Student: The target is Peptidase propeptide and YPEB domain-containing protein.

Target sequence: MSIKMIALAAATVAATASAASADSYFGFEDRLENSSTLELSTVRAAADGVVEIYDGRFGDLGALLGTQEVAAGANKDVRVNVGHGPDADVIAVLKIDGQIVAQQEYEVN

Starting binder: HVSLPAKKFDEKQQKKIKEAREALKKKGKAAALKIIKEIIKDHAAFGKKNKDLSKDDKKVLKDLVYEAFELMDAQ

A model of the two together, with the target as the first chain:
């Protein structure tokens, strides 16, 4: 139940972020190429923020793999260094002022 | 080479971009944002439905989504 509560809280934050959110989005992809640097085609940030990539193998935020700062507005070709190329799903989150305002799960192939 | 599904989708969404720009001019920000949010939602759905996008398909979708994001900041 705790894991479901955490996942529900993450979904609730995403819904709350979507309410504030009409403003913050990840792009269209749900797959990324396996690489030590993952490339997100587009990210829209409502204010200056940080994209964080987490191990998402089990559908929840796992270990933090890498971070990349993004500017307010539209960001194209956002590259996040994750070291060893992940070969499993990851979850990207956008944080503004420490709050998750957007979230997207990606398959990595 | 852009696939037929991606090309048809892009043509439809470009029409919505034009509608959003007209709405911004004639009706205001809220009307334009409603259309832009539909564009973003439709792109996410298209990406989920179409797993075998080529590099050229992805470039077209990337450029269109980027334009939609930029339009959100227009005022």
């Amino acid at each position: 139940m705790s894991i479901k509560m955490i996942a529900l809280a993450a979904a609730t934050v995403a819904a709350t972020a979507s309410a504030a959110s009409a403003d913050s989005y990840f792009g269209f992809e749900d797959r990324l190429e396996n690489s030590s640097t993952l490339e997100l085609s587009t990210v829209r940030a409502a204010a200056d923020g940080v994209v964080e990539i987490y191990d998402g193998r089990f559908g929840d935020l796992g270990a933090l793999l890498g971070t990349q700062e993004v500017a307010a507005g539209a960001n194209k070709d956002v590259r996040v260094n994750v070291g060893h190329g992940p070969d499993a799903d990851v979850i990207a989150v956008l944080k503004i002022d420490g709050q998750i305002v957007a979230q997207q799960e990606y398959e990595v192939n | 080479h852009v696939s037929l599904p991606a090309k048809k989708f892009d043509e439809k969404q470009q029409k919505k971009i034009k509608e959003a720009r007209e709405a911004l001019k004639k009706k205001g920000k809220a009307a334009a944002l409603k259309i832009i949010k539909e564009i973003i939602k439709d792109h996410a759905a298209f990406g989920k439905k179409n797993k075998d996008l080529s590099k050229d398909d992805k470039k077209v979708l990337k450029d269109l989504v980027y334009e939609a994001f930029e339009l959100m900041d227009a005022q």

Tutor: Every structure and effect discussed here comes from computational prediction rather than measurement.

Student: The first step puts valine in place of Leu53, a binder loop residue resting on target Phe28. Is that positive, negative or null for affinity?

Tutor: Strongly negative, by prediction. The model finds no reliable bound arrangement, perhaps because the shorter valine cannot reach the ring.

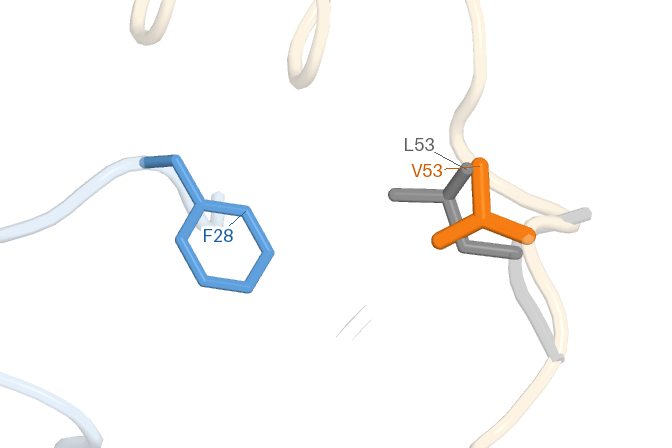
Valine (orange) in place of Leu53 (gray), overlaid on the earlier pose beside target Phe28 (blue). Here and below, any dashes link polar atoms that lie close in one sampled model; the text follows the consensus of the predictions, so the two can differ.

Student: Tighter or looser with glycine in place of that same Leu53?

Tutor: Much looser, as modelled, again without a convincing complex. Both mutations suggest that target Phe28 needs leucine's bulk against it.

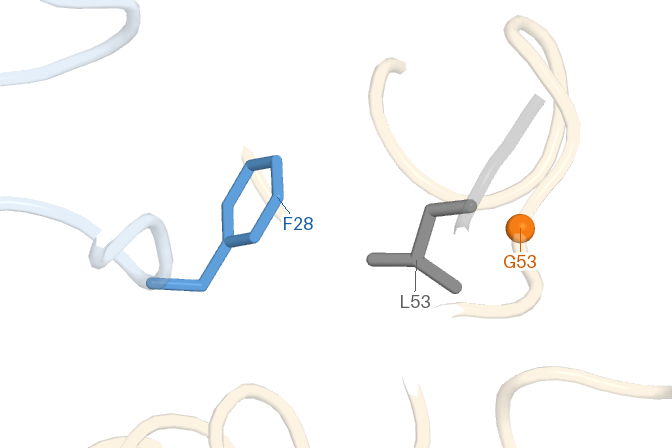
Glycine in place of Leu53, overlaid beside target Phe28.

Student: Binder Phe69, on helix 3, touches target Tyr25, Thr42, Val43, Arg44 and Ala74. Does histidine in its place weaken or strengthen the association?

Tutor: It is predicted to weaken it greatly. Placement becomes uncertain; this patch probably prefers a larger, nonpolar ring.

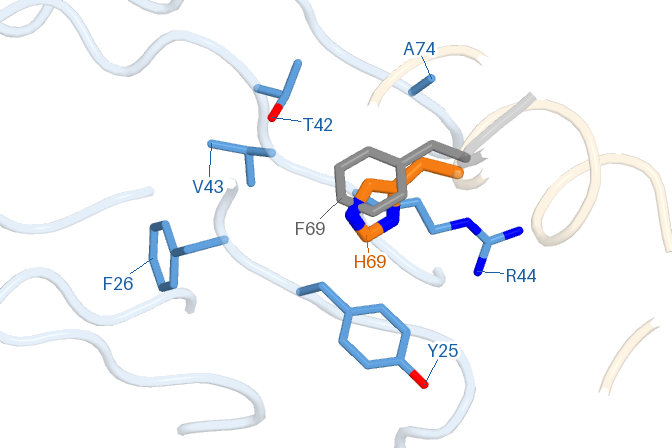
Histidine in place of Phe69, overlaid among target Tyr25, Val43 and Arg44.

Student: Binder Ile40 touches target Tyr25, Lys62 meets target Ser41, Lys76 and Asp77, and Tyr66 lies along target Ala74 to Lys76. Which way do methionine, tryptophan and leucine in their respective places push binding?

Tutor: Far downward, in the prediction. No dependable pose emerges, and the three effects cannot be separated.

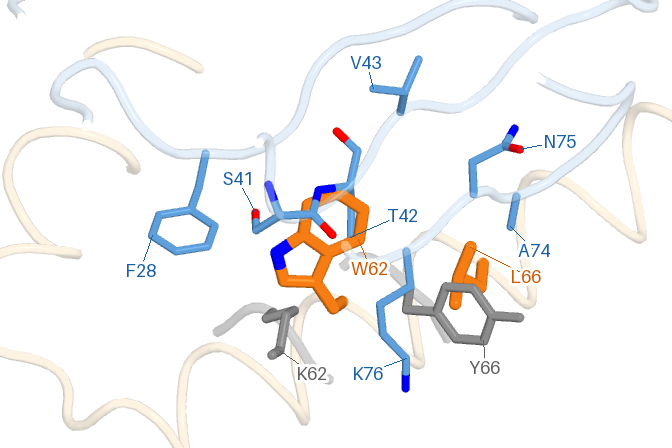
Tryptophan and leucine in place of Lys62 and Tyr66, overlaid near target Ser41 and Lys76.

Student: How would you rate histidine in place of Lys62, which forms a salt bridge with target Asp77?

Tutor: Very negative for predicted affinity. The binder has no settled position, plausibly because mostly neutral histidine cannot keep the charge pair.

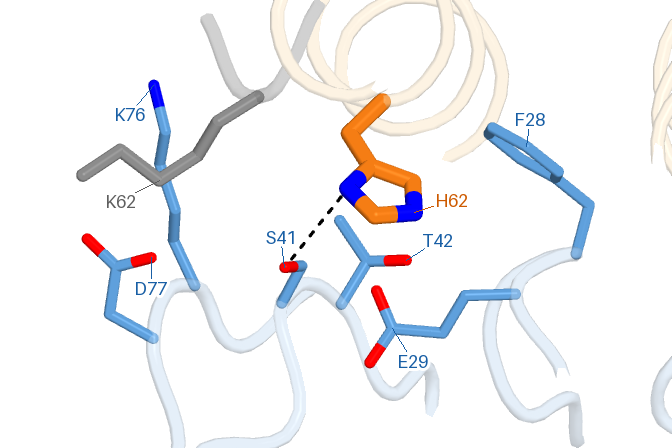
Histidine in place of Lys62, near target Ser41 and Asp77.

Student: Next come aspartate in place of Lys37, which grazes target Ala22 and Tyr25, asparagine in place of Leu64, which lacks steady contact, and leucine in place of Tyr66 again. Tighter or looser?

Tutor: Far looser, the model predicts, with no trustworthy pose to show which mutation is responsible.

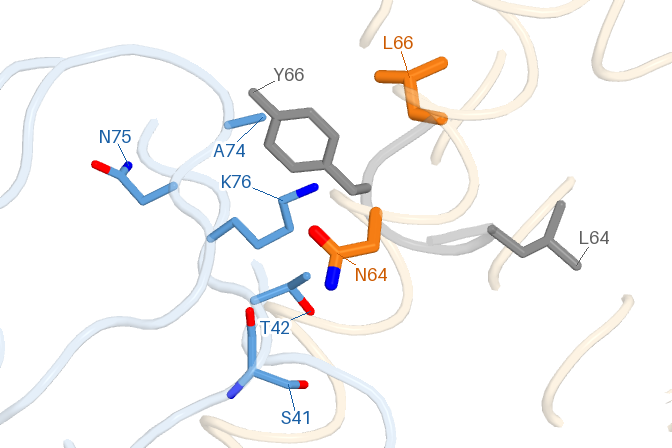
Asparagine and leucine in place of Leu64 and Tyr66, overlaid near target Ala74 and Lys76.

Student: On binder helix 2, Ala44 and Gly47 skim target Phe28, the glycine also target Asp30. Do lysine and alanine in their respective places weaken or strengthen the association?

Tutor: They strengthen it greatly in the prediction, making this the current lead. Both now press against target Phe28. Fuller burial of that ring may help, as may a steadier helix without glycine, but neither mutation is isolated.

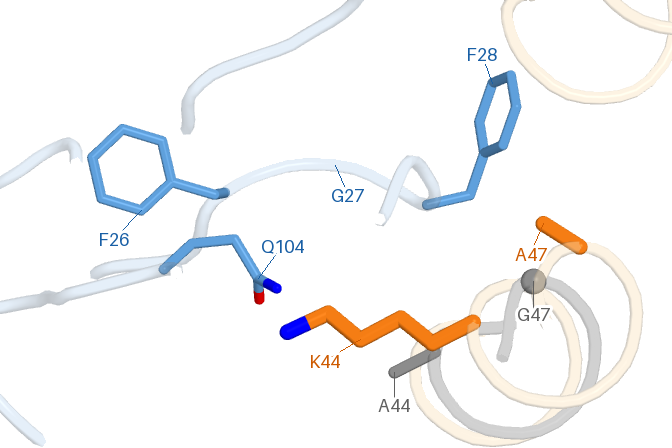
Lysine and alanine in place of Ala44 and Gly47, near target Phe28.

Student: Binder Tyr66 now touches target Thr42, Ala74, Asn75 and Lys76. Where does methionine in its place push binding?

Tutor: Downward, as computed. Methionine touches the same residues, so the contacts don't explain the loss.

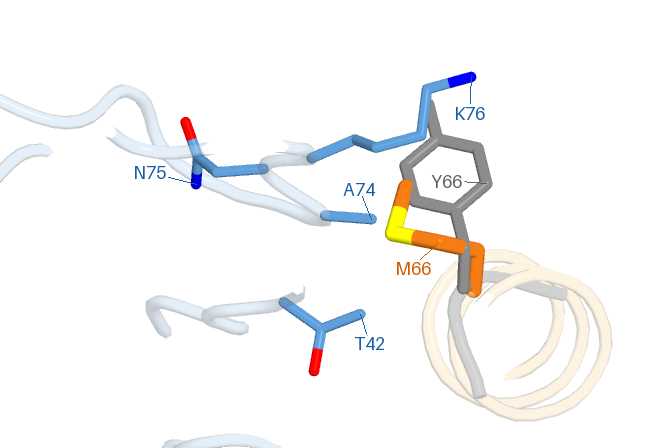
Methionine in place of Tyr66, near target Thr42 and Lys76.

Student: Rate arginine in place of both Lys48 and Lys58, with serine in place of Glu70. The originals respectively brush target Asp30, lean on target Phe28 and brush target Ala74.

Tutor: Strongly negative, by prediction. Binder Arg48 pairs with target Asp30, but Arg58 loses steady contact and binder Met72 leaves target Tyr25. Those losses may outweigh new packing elsewhere.

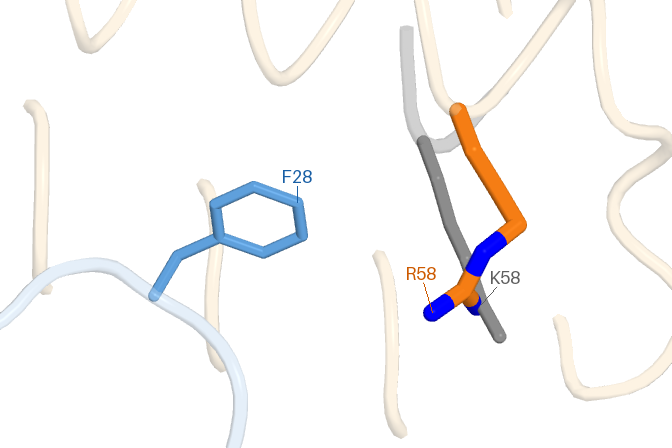
Arginine in place of Lys58, with target Phe28.

Student: Tighter or looser with isoleucine in place of His43, on helix 2 at the fringe of target Phe28?

Tutor: Much looser, as modelled. Isoleucine does settle against the ring, while binder Tyr66 loses target Asn75. These contacts hardly explain so large a drop.

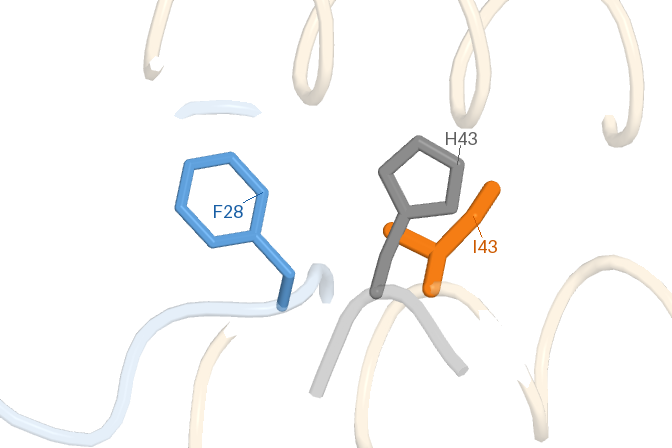
Isoleucine in place of His43, beside target Phe28.

Student: Does arginine in place of Lys37, now against target Tyr25, weaken or strengthen the association?

Tutor: It is predicted to strengthen it, and this becomes the current lead. Arginine forms a salt bridge with target Asp23 and a hydrogen bond to target Tyr25. Its broad charged head probably helps it serve both.

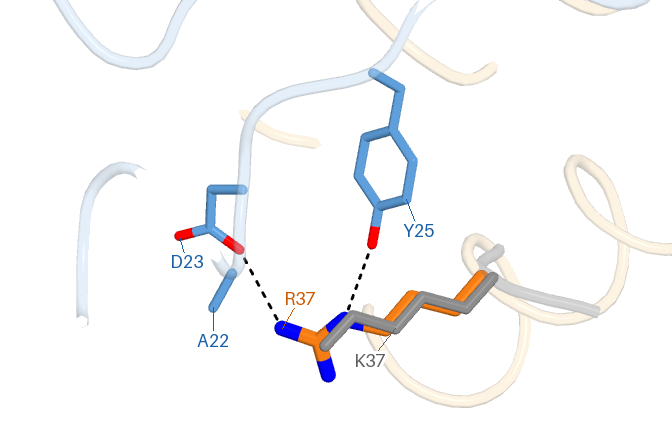
Arginine in place of Lys37, near target Asp23 and Tyr25.

Student: Which way does binding go with arginine in place of Lys62, still touching target Ser41, Lys76 and Asp77?

Tutor: Downward, in the model. The packing and salt bridge persist, leaving the cause unclear.

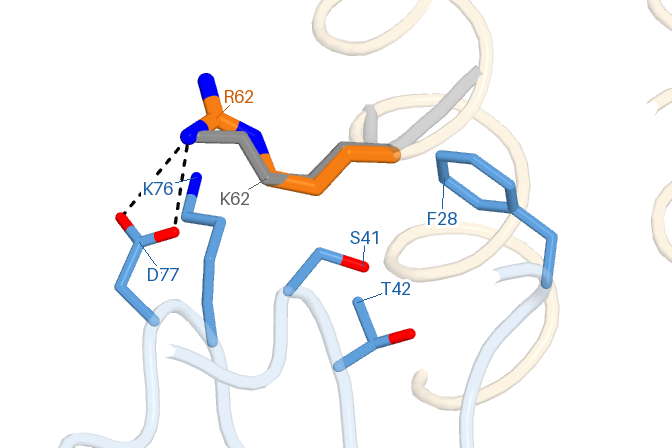
Arginine in place of Lys62, near target Ser41 and Asp77.

Student: How does isoleucine rate in place of both that Lys62 and Met72, which lies against target Tyr25 and Arg44?

Tutor: Very negative for expected affinity. Binder Ile62 touches target Phe28 and Ser41, and Ile72 keeps only target Arg44. The salt bridge to target Asp77 disappears, as does binder Arg37's to target Asp23, which may contribute.

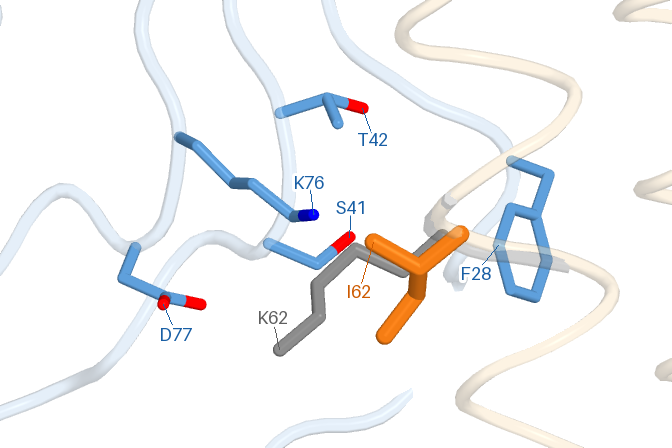
Isoleucine in place of Lys62, near target Phe28 and Asp77.

Student: Now take lysine in place of Glu22, glutamate in place of Val65 and leucine in place of Tyr66. The first position, on helix 1, lacks steady contact; the others touch target Thr42, the tyrosine also target Ala74 to Lys76. Tighter or looser?

Tutor: Tighter, by prediction, so all three enter the current lead. Binder Glu65 hydrogen bonds to target Thr42 and the target's Phe28 backbone, Leu66 keeps target Thr42 and Lys76, and Lys22 stays unengaged. Binder Lys44 gains hydrogen bonds to target Gln104 and the target's Phe26 backbone. This polar network may explain the gain, though no single mutation can be credited.

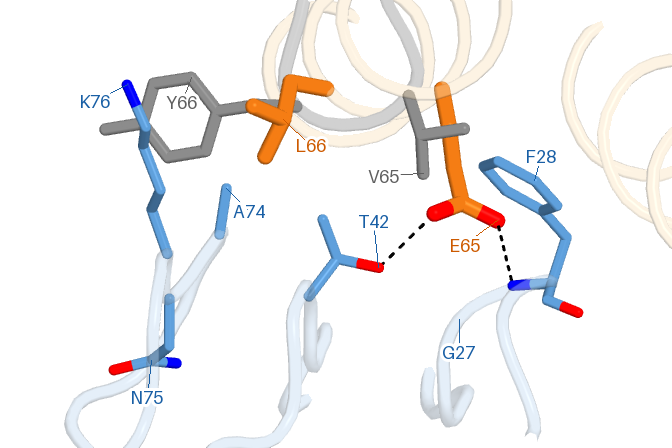
Glutamate and leucine in place of Val65 and Tyr66, near target Phe28, Thr42 and Lys76.

Student: Binder His43 now rests on target Phe28, while Lys62 bonds with target Ser41 and Asp77. Do isoleucine and arginine in their respective places weaken or strengthen the association?

Tutor: Neither, as computed, so the current lead stays. Isoleucine keeps the ring contact, and arginine switches to target Glu29, perhaps a fair exchange. Each mutation hurt earlier, so context seems to matter.

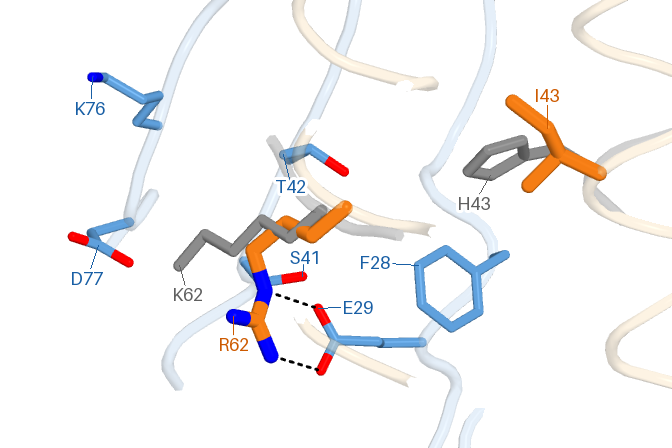
Isoleucine and arginine in place of His43 and Lys62, near target Phe28 and Glu29.

Student: From those same contacts, where do valine in place of His43 and glutamate in place of Lys62 push binding?

Tutor: Downward, the model predicts. Valine still meets target Phe28, but glutamate makes only glancing contact. Its negative charge probably sits poorly near target Asp77, though valine may contribute too.

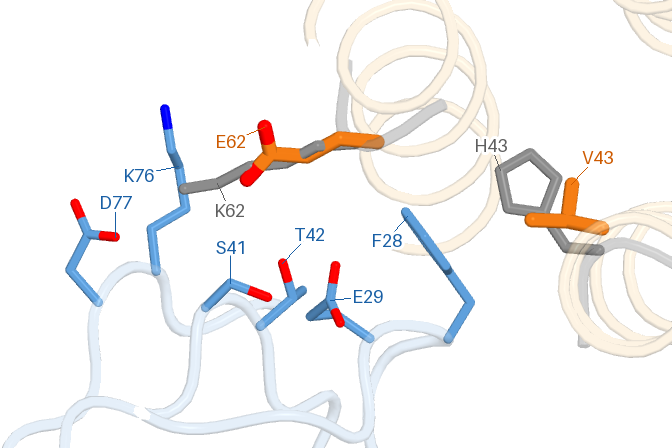
Valine and glutamate in place of His43 and Lys62, near target Phe28 and Asp77.

Student: Rate glycine in place of Lys58, now against target Glu29, with leucine in place of Phe69, still in the patch around target Tyr25 and Val43.

Tutor: Strongly negative, by prediction, with no reliable complex. Losing the aromatic ring is a plausible cause, and glycine may also destabilize helix 3.

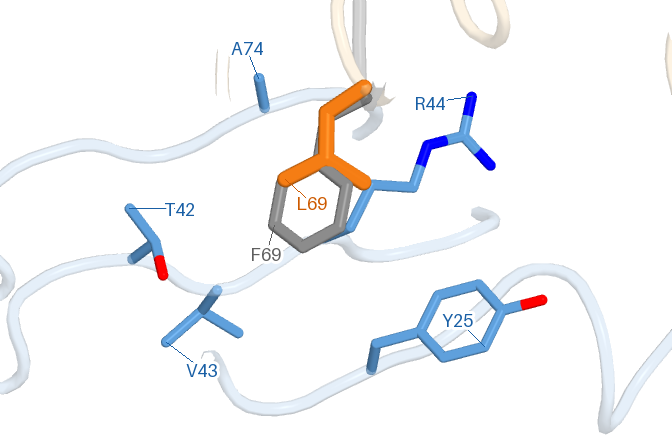
Leucine in place of Phe69, overlaid among target Tyr25, Val43 and Arg44.

Student: Tighter or looser with valine in place of Lys34, which has no steady partner, and lysine in place of Arg37, which pairs with target Asp23?

Tutor: Looser, as modelled. Valine stays unengaged and lysine keeps the salt bridge, while binder Lys62 loses target Lys76. That fits arginine's earlier advantage without isolating it.

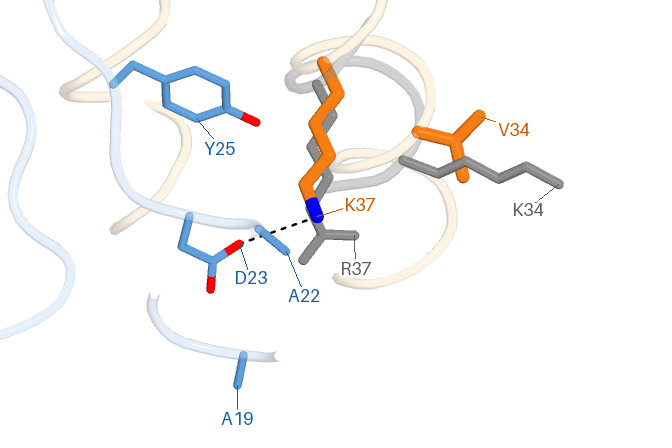
Valine and lysine in place of Lys34 and Arg37, near target Asp23 and Tyr25.

Student: In the current lead, Lys62 touches target Ser41, Thr42, Lys76 and Asp77. Does arginine in its place weaken or strengthen the association?

Tutor: Neither, in the prediction, and it is not kept. Arginine still bonds with target Ser41 and Asp77, apparently doing much the same job.

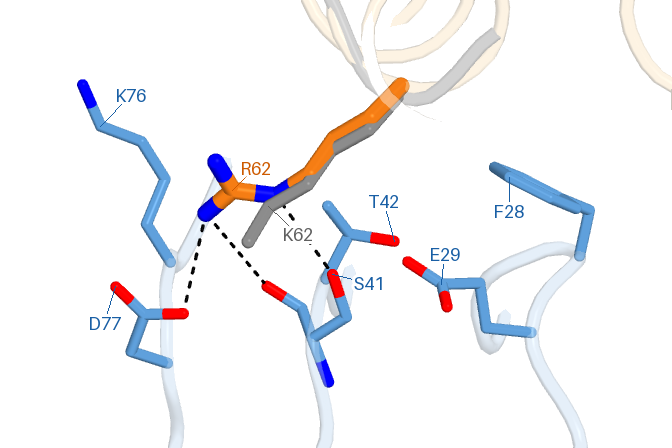
Arginine in place of Lys62, near target Ser41, Thr42 and Asp77.

Student: Which design is best overall?

Tutor: The one from the fourteenth step, carrying Lys22, Arg37, Lys44, Ala47, Glu65 and Leu66. It is predicted to bind far better than the start, with a confidently modelled interface.

Final binder: HVSLPAKKFDEKQQKKIKEARKALKKKGKAAALKIIREIIKDHKAFAKKNKDLSKDDKKVLKDLELEAFELMDAQ

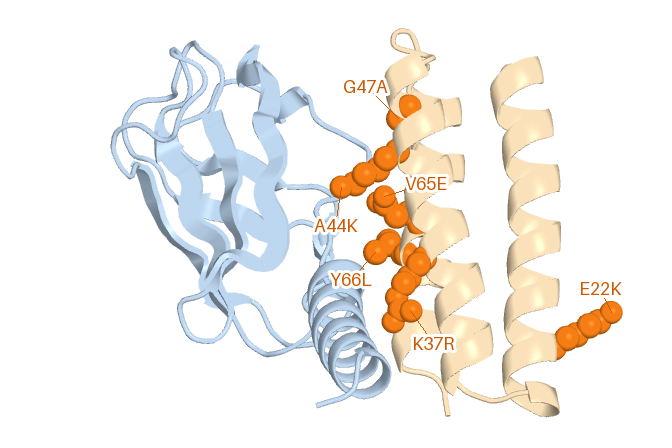
The final complex, with the target pale blue, the binder pale orange and changed side chains as orange spheres.

Student: What does this target want from a binder?

Tutor: The predictions favor covering two target rings: Phe28, with binder His43, Lys44, Ala47 and Leu61, and Tyr25, with binder Ile40, Met72 and an aromatic Phe69. Around them they favor complementary charges, with binder Arg37 facing target Asp23, Lys62 facing target Asp77 and Asp73 facing target Arg44. A hydrogen-bonding glutamate at binder position 65, beside Leu66, is favored as part of a combination.

In the binder, they argue against shrinking Leu53, giving up Phe69, or putting a neutral or acidic residue at position 62. Arginine there and isoleucine at position 43 are tolerated only in some contexts and bring no predicted gain.